Student: The site on this target, an octanoyltransferase from a Leptospiraceae bacterium, has a lone aromatic residue, a phenylalanine set among isoleucines, lysines and arginines. Our starting point is a helical minibinder of 92 residues.

The target: MIITNKIPNIPYSRYDKIQNFLRKKRREILIFLEHSSCITAGINYKIENLLVKEDFLKEKKIDLFFLKRGGDFTAHEKGQLVIYPHIDLKKRNLHITNFLKVFIDSIQVAIFQTWKLQTVYNEADPGLYIQENPKKKIVSIGVSFKSFFTSFGAAINIQNNLEIFSYINPCGKDSKDIVSIKSLGLDYQKENALIKNFTEKFLQKIEERHWLS

The starting binder: MTDDEAFKLLEEAVEKDELSDIQADFAVLAIKAYLQGSEPATVSLIKFVLSIKGDKYTEEDEKVAEEVLEDTKDDPDLKELFKKQLEEFKKQ

Predicted complex (target, then binder):
Amino acid sequence: MIITNKIPNIPYSRYDKIQNFLRKKRREILIFLEHSSCITAGINYKIENLLVKEDFLKEKKIDLFFLKRGGDFTAHEKGQLVIYPHIDLKKRNLHITNFLKVFIDSIQVAIFQTWKLQTVYNEADPGLYIQENPKKKIVSIGVSFKSFFTSFGAAINIQNNLEIFSYINPCGKDSKDIVSIKSLGLDYQKENALIKNFTEKFLQKIEERHWLS
Amino acid sequence: MTDDEAFKLLEEAVEKDELSDIQADFAVLAIKAYLQGSEPATVSLIKFVLSIKGDKYTEEDEKVAEEVLEDTKDDPDLKELFKKQLEEFKKQ
Repeated sequence: MIITNKIPNIPYSRYDKIQNFLRKKRREILIFLEHSSCITAGINYKIENLLVKEDFLKEKKIDLFFLKRGGDFTAHEKGQLVIYPHIDLKKRNLHITNFLKVFIDSIQVAIFQTWKLQTVYNEADPGLYIQENPKKKIVSIGVSFKSFFTSFGAAINIQNNLEIFSYINPCGKDSKDIVSIKSLGLDYQKENALIKNFTEKFLQKIEERHWLS
Repeated sequence: MTDDEAFKLLEEAVEKDELSDIQADFAVLAIKAYLQGSEPATVSLIKFVLSIKGDKYTEEDEKVAEEVLEDTKDDPDLKELFKKQLEEFKKQ
């Protein structure tokens, strides 16, 4: 599988063009990146969960996108690690639910291996939450399965300042319930270890065929 | 030509359903270069993708492939991926 190094400052619109190509040609790649500042709204968004006017976002140079992914609002900014798997589920004979379990488990294992931080998945506001303090969200998760080919993925708060999250209130939650590795006082310089740990676990799991019986 | 202008040409070919499977395999390498911000590699890879006219490797393909090899000289991983894909193309 082709894998990228983590690439900073990628406009969301640039990725959107790339994911469309990958899906149409069914070409697999694992992408690690950081987006330039943006807010995205999934198909289940509620306009009252955007706490600022569009003119404010323009002034801050924050792009706003309305997408066909599941979920409500989320945000991207410098210092947030984005993991986008592009996997042909039909070719691999993988069910959507099996893929989601592999993807989520791989992130959870990688975070634990890197920082000894235990997380729990919440389906209602898709993401990973701190097990000891389940209000605190550290990973946003949103995967598209159009044509049984995955796109988008996960955003992990590593060393981002979290300010952009104060402009949204997904599911009525206070932005102070968004945390990062840095805000938890953990060693955010271990990001490369996280990427390695995730990649090893994810690729191992994707190659296991016993899920297909 | 910029990497953004080159990528726009690739997008147009996709929208018109004009890329073969061989072209698509190389286009993934162009996407990797584009995401990494490697403008010379992006431009030469997209030029190579769009210059492929059939399923058999030609002297014209070799000329453009040499440009890709020069423009990827500072990225050994991308260069190796391209060489491997080139060997698969030559077997057609």

How do they meet?

Tutor: The binder's first two helices and their connecting loop lie against that phenylalanine, F21, and its neighbors. Every structure and binding effect here, however plausible, is a prediction rather than a measurement. Each trial makes replacements in the template, meaning the best binder so far.

Student: Compare a variant carrying D4V, F7M and D25P with the template. Which is predicted to bind more tightly?

Tutor: The template. The binder's D4 and D25 form salt bridges with the target's R14 and R27, and neither valine nor proline can keep them. Methionine rests on the target's R14, whereas phenylalanine lay against its I18. The binder's D21 also loses a backbone hydrogen bond to R27. With three replacements together, we can't apportion the blame.

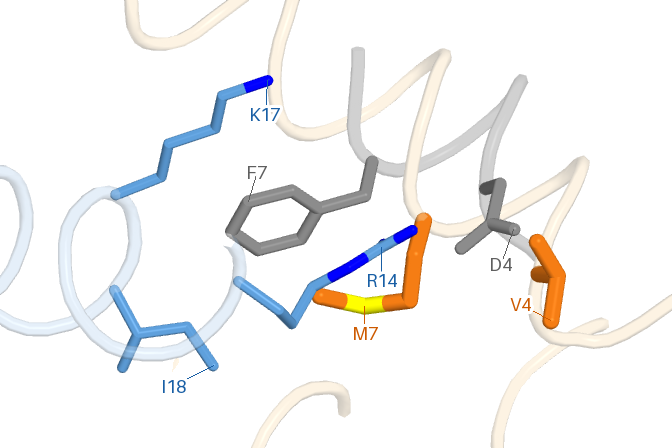
F7M and D4V near the target's R14, K17 and I18, with old side chains gray, new ones orange and target residues blue. In every panel, a dashed line is a polar contact in that particular model; only those that persist from model to model count as bonds in the text.

Student: Does A27E raise predicted binding?

Tutor: No, it lowers it sharply. This alanine on helix 2 sits against the target's F21. Glutamate keeps that contact and gains a salt bridge to the target's R27, but the binder's D21 loses its bonds to that arginine, and its L19 loses a backbone hydrogen bond to the target's K25. A larger, charged group probably fits poorly beside the ring.

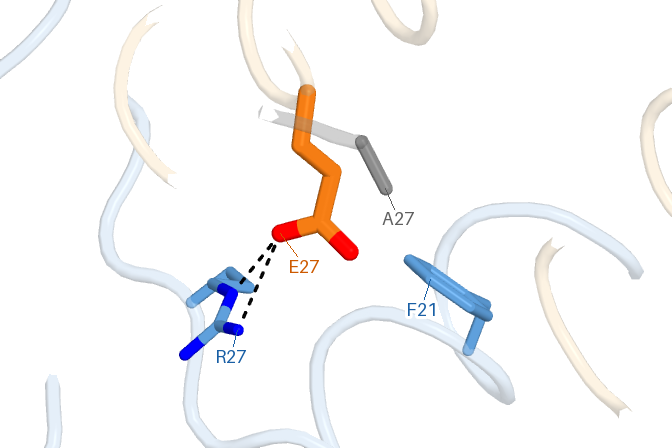
A27E with the target's F21 and R27.

Student: If we make E11D, do we lose affinity?

Tutor: No, predicted affinity holds about level. The glutamate on helix 1 lies along the target's K17, and the shorter aspartate hardly reaches it. That contact seems to contribute little in this template, which stays unchanged.

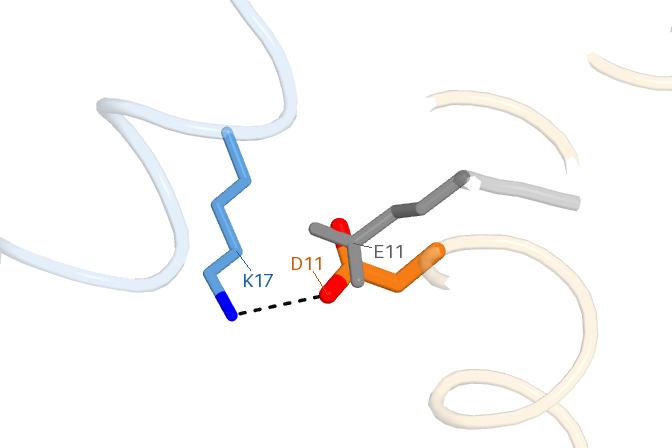
E11D beside the target's K17.

Student: Good or bad for binding: D25Q?

Tutor: Bad, by prediction. The binder's aspartate pairs with the target's R27, while neutral glutamine only grazes it. Proline also gave up this salt bridge, but here the replacement stands alone, which suggests the negative charge matters.

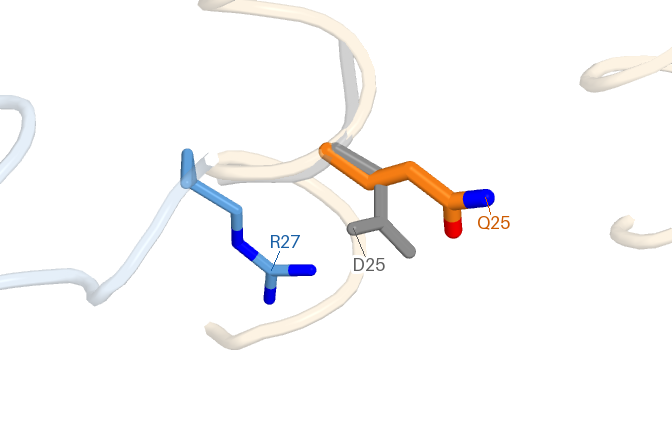
D25Q beside the target's R27.

Student: Which should bind more tightly, the V28K variant or the template?

Tutor: The template is predicted to. Valine on helix 2 nestles against the target's I2 and R27, and lysine touches the same residues, so the contacts alone don't explain the drop. A positive charge may be unwelcome between an isoleucine and an arginine.

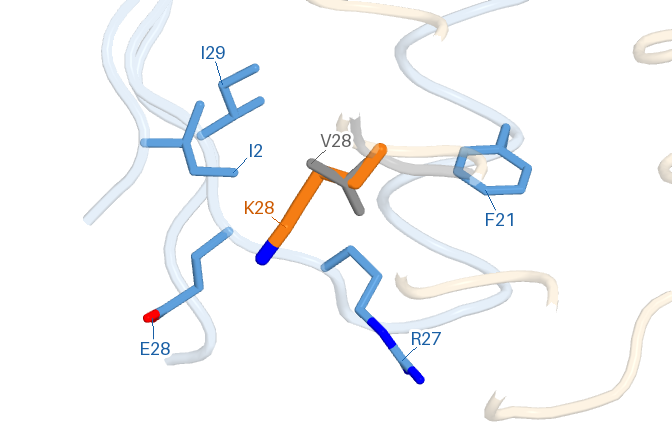
V28K among the target's I2, F21, R27, E28 and I29.

Student: Does Q36L improve binding?

Tutor: No, modelled binding is essentially flat. At the end of helix 2, glutamine and leucine both lean on the target's I7, and the binder's A24 picks up a contact with the target's R27. Extra hydrophobicity brings no evident benefit here, so we keep glutamine.

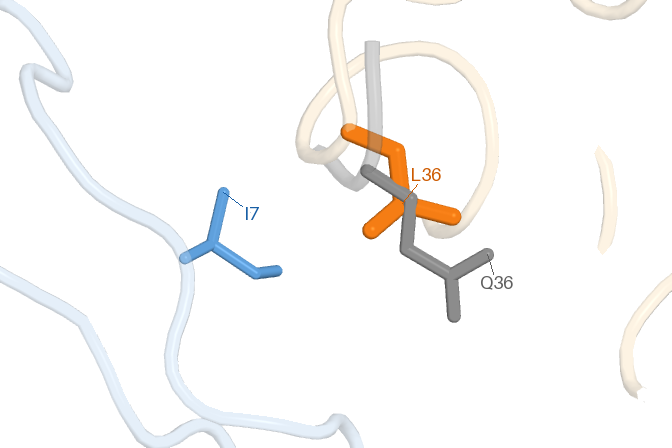
Q36L beside the target's I7.

Student: Would A24E cost us affinity?

Tutor: Yes, computed affinity falls. The binder's alanine tucks against the target's K25, and glutamate adds a salt bridge to it. But the binder's L19 loses its backbone hydrogen bond to that lysine, and its D21 loses the salt bridge to the target's R27. As with A27E, the new ion pair seems not to repay what it disturbs.

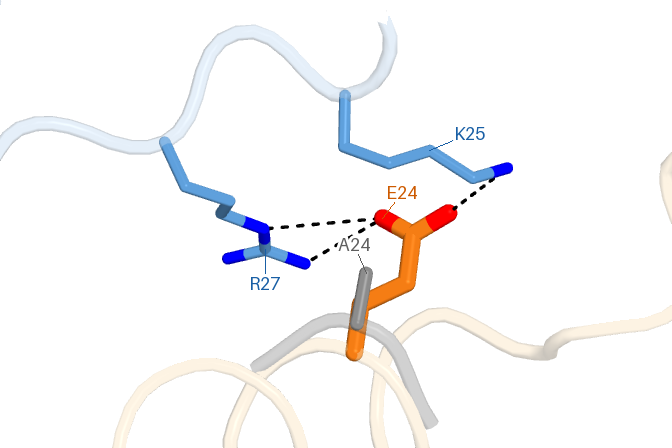
A24E with the target's K25 and R27.

Student: Is D21W good or bad for binding?

Tutor: Bad, in the prediction. Early in helix 2, this aspartate holds the target's R27 through both a backbone hydrogen bond and a salt bridge. Tryptophan keeps only the hydrogen bond, so the missing charge is the likely cost.

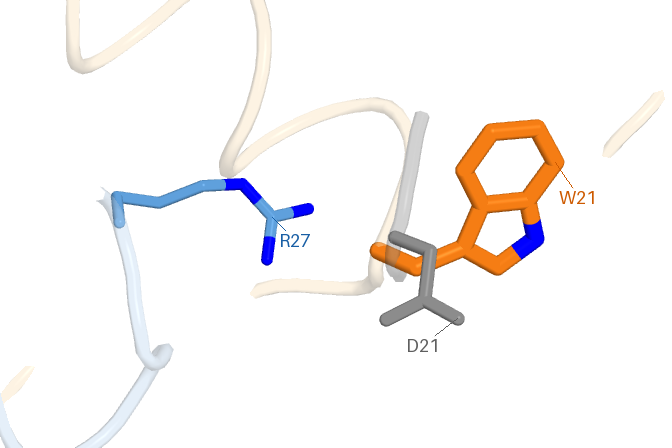
D21W beside the target's R27.

Student: Set E15L against the template. Which binds more tightly?

Tutor: Neither, as their predictions look equivalent. This glutamate on helix 1 has no consistent partner on the target, and leucine merely brushes the target's K24. Little is lost or gained, and glutamate stays.

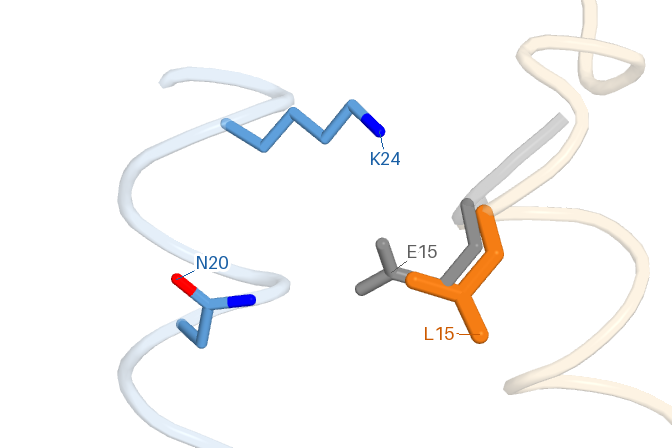
E15L near the target's N20 and K24.

Student: Do K8E, K53T and E62Q together raise binding?

Tutor: They do, by prediction, and this variant becomes the template. None of the original residues touches the target consistently, and of the new ones only E8, on helix 1, skims the target's R14. Nearby, though, salt bridges appear from the binder's E11 to the target's R14 and from its E15 to the target's K17. Swapping a positive charge for a negative one plausibly suits this basic patch, but no single replacement can take the credit.

Other contacts shift too. The binder's Q36 leaves the target's I7 for T4 and N5, and its D21 now forms its salt bridge with the target's K25.

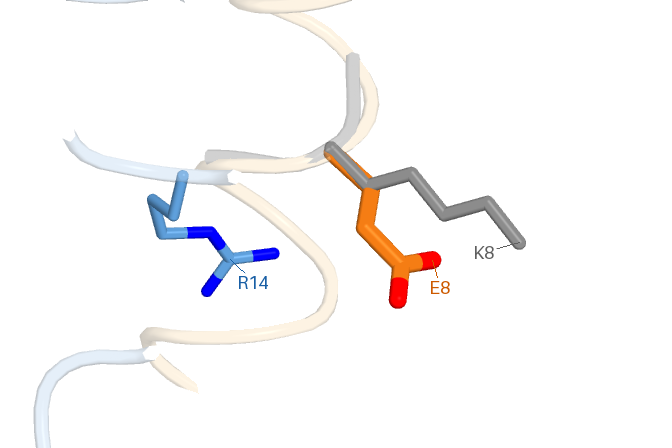
K8E near the target's R14, with the old binder laid onto the new pose.

Student: If we make D4F in this template, do we lose affinity?

Tutor: Yes, predicted affinity falls steeply. Phenylalanine lies against the target's R14, but the aspartate's salt bridge is gone, and a new contact between the binder's L35 and the target's I7 doesn't compensate. Valine also lost that bridge, so this position on helix 1 appears to need its charge.

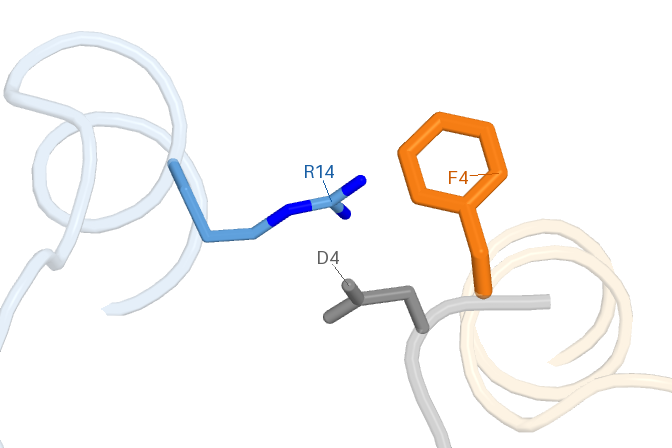
D4F beside the target's R14.

Student: Good or bad for binding: D21H, Q36K and G37S together?

Tutor: Very bad, as modelled. Histidine hydrogen-bonds to the target's R27 but gives up the salt bridge to its K25. Lysine loses glutamine's contacts with the target's T4 and N5, including a hydrogen bond to the N5 backbone. Serine, in the following loop, just grazes the target's R14. The binder's E11 and E15 lose their salt bridges as well, so the damage is widespread and hard to assign.

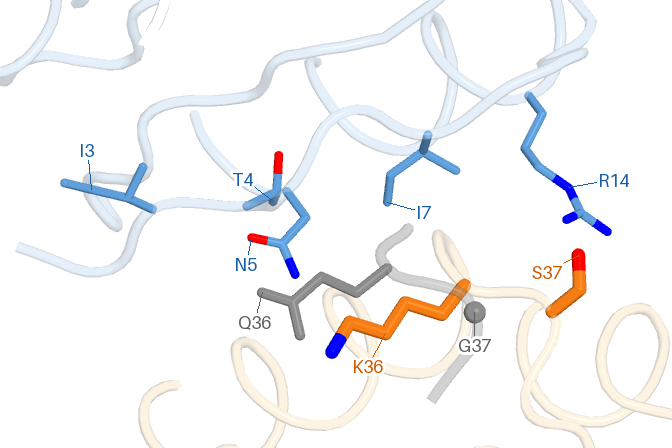
Q36K and G37S with the target's I3, T4, N5, I7 and R14.

Student: Which binds more tightly, the A27D variant or the template?

Tutor: The template, by a wide predicted margin. Aspartate touches the target's F21, as alanine does, and adds a salt bridge to its R27. But the binder shifts on the target, and its E11 loses hold of the target's R14 and K17. Both acids fare badly here despite reaching the arginine, which suggests this spot suits something small and nonpolar.

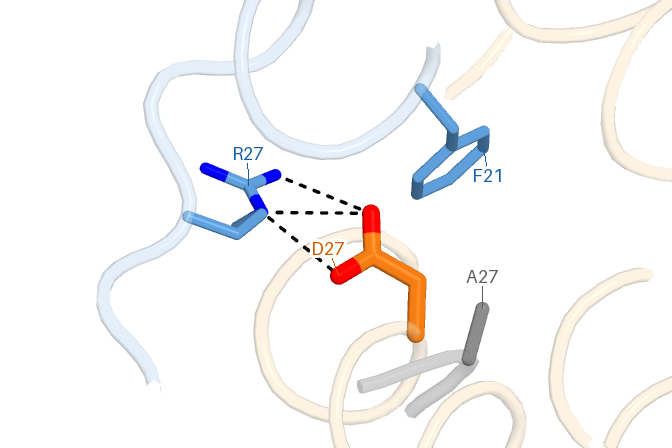
A27D with the target's F21 and R27.

Student: Does combining F7V, I31E and L81W raise binding?

Tutor: No, computed binding drops greatly. The binder's F7 covers the target's R14 and I18, while valine makes no lasting contact. Glutamate takes isoleucine's place against the target's I18 and F21, putting a charge on a hydrophobic surface. Tryptophan, on helix 5, keeps leucine's contact with the target's I2 and adds M1. The binder's Y34 also loses its hydrogen bond to R14. The first two replacements look the likelier causes, though neither is tested alone.

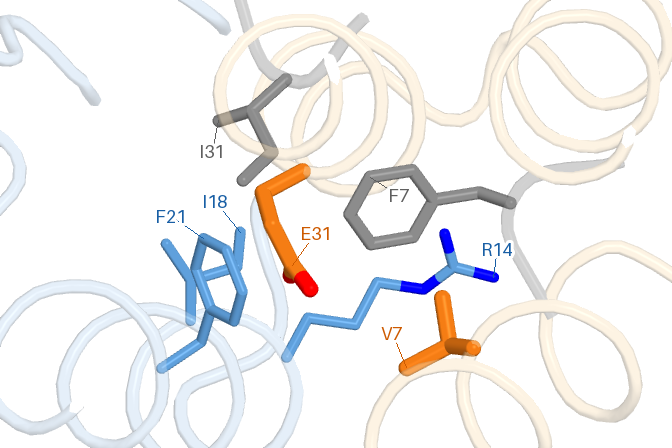
I31E and F7V with the target's R14, I18 and F21.

Student: With E15D, Q36S and G37E, do we lose affinity?

Tutor: Yes, expected affinity falls. The shorter aspartate loses the salt bridge to the target's K17, a bond the binder didn't yet have when E15L proved neutral. Serine loses glutamine's hold on the target's T4 and N5, and the new glutamate finds no regular partner. Shortening either side chain could explain the result.

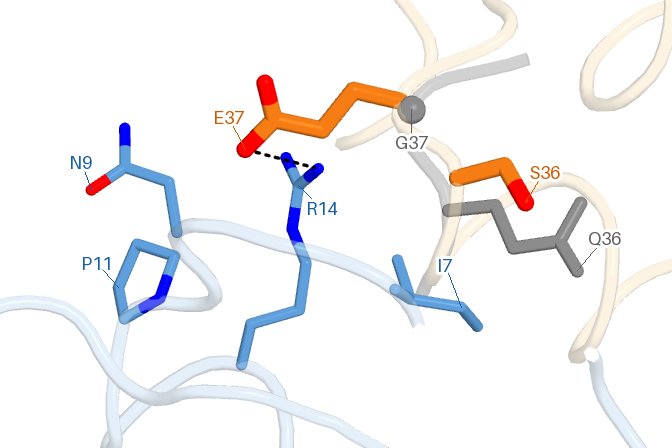
Q36S and G37E near the target's I7, N9, P11 and R14, with the old binder laid onto the new pose.

Student: Is V14M good or bad for binding?

Tutor: Good, by prediction, and it becomes the template. Valine on helix 1 already touches the target's F21, and methionine has the same partner, so the contacts alone don't account for the gain. Its longer, flexible side chain may fit the ring more closely.

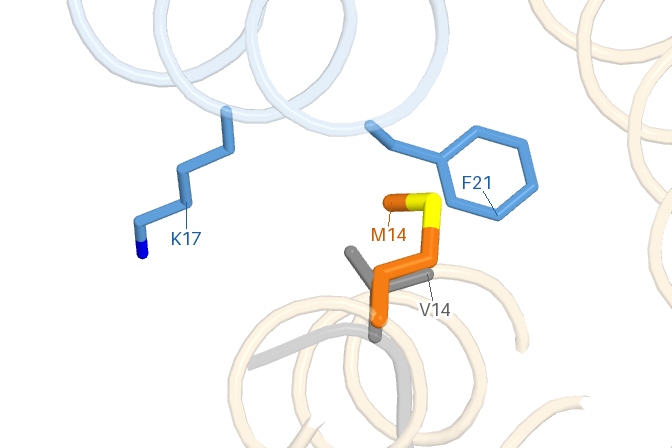
V14M with the target's K17 and F21.

Student: Which design is best overall?

Tutor: That one, carrying K8E, V14M, K53T and E62Q. It is predicted to bind far better than the starting binder, with a confidently modelled interface.

Its sequence: MTDDEAFELLEEAMEKDELSDIQADFAVLAIKAYLQGSEPATVSLIKFVLSITGDKYTEEDQKVAEEVLEDTKDDPDLKELFKKQLEEFKKQ

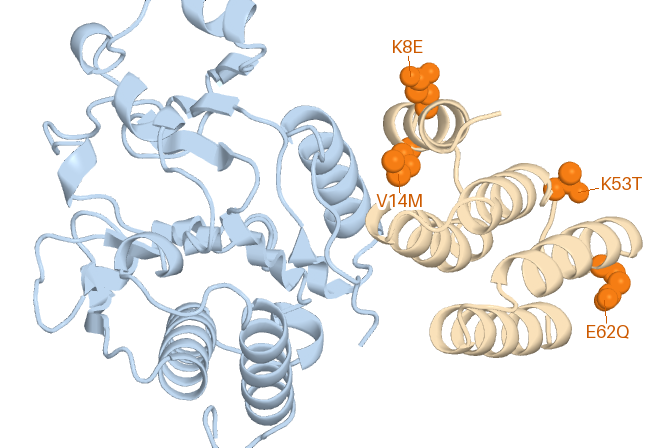
The final complex, with the target pale blue, the binder pale orange and side chains that differ from the start as orange spheres.

Student: So what does this target want from a binder?

Tutor: The predictions favor a nonpolar center bordered by acids. Around the target's F21 and I18, they favor methionine at binder position 14 and small alanines at 24 and 27, with the binder's F7, L19 and I31 completing the cover, though those three are never changed alone. The binder's V28 suits the target's I2 better than lysine does.

At the border, they favor the binder's D4 facing the target's R14, its D21 facing K25 and R27, and its D25 facing R27. In the final design, the binder's E11 and E15 also pair with the target's R14 and K17, its Y34 hydrogen-bonds to R14, and its K32 and Q36 bond to the target's backbone at I3 and N5, though their separate worth is less certain.

The predictions argue against removing the charge at binder positions 4, 21 or 25, or adding one at 24, 27 or 28. A new salt bridge is a poor trade when it unsettles the contacts around it.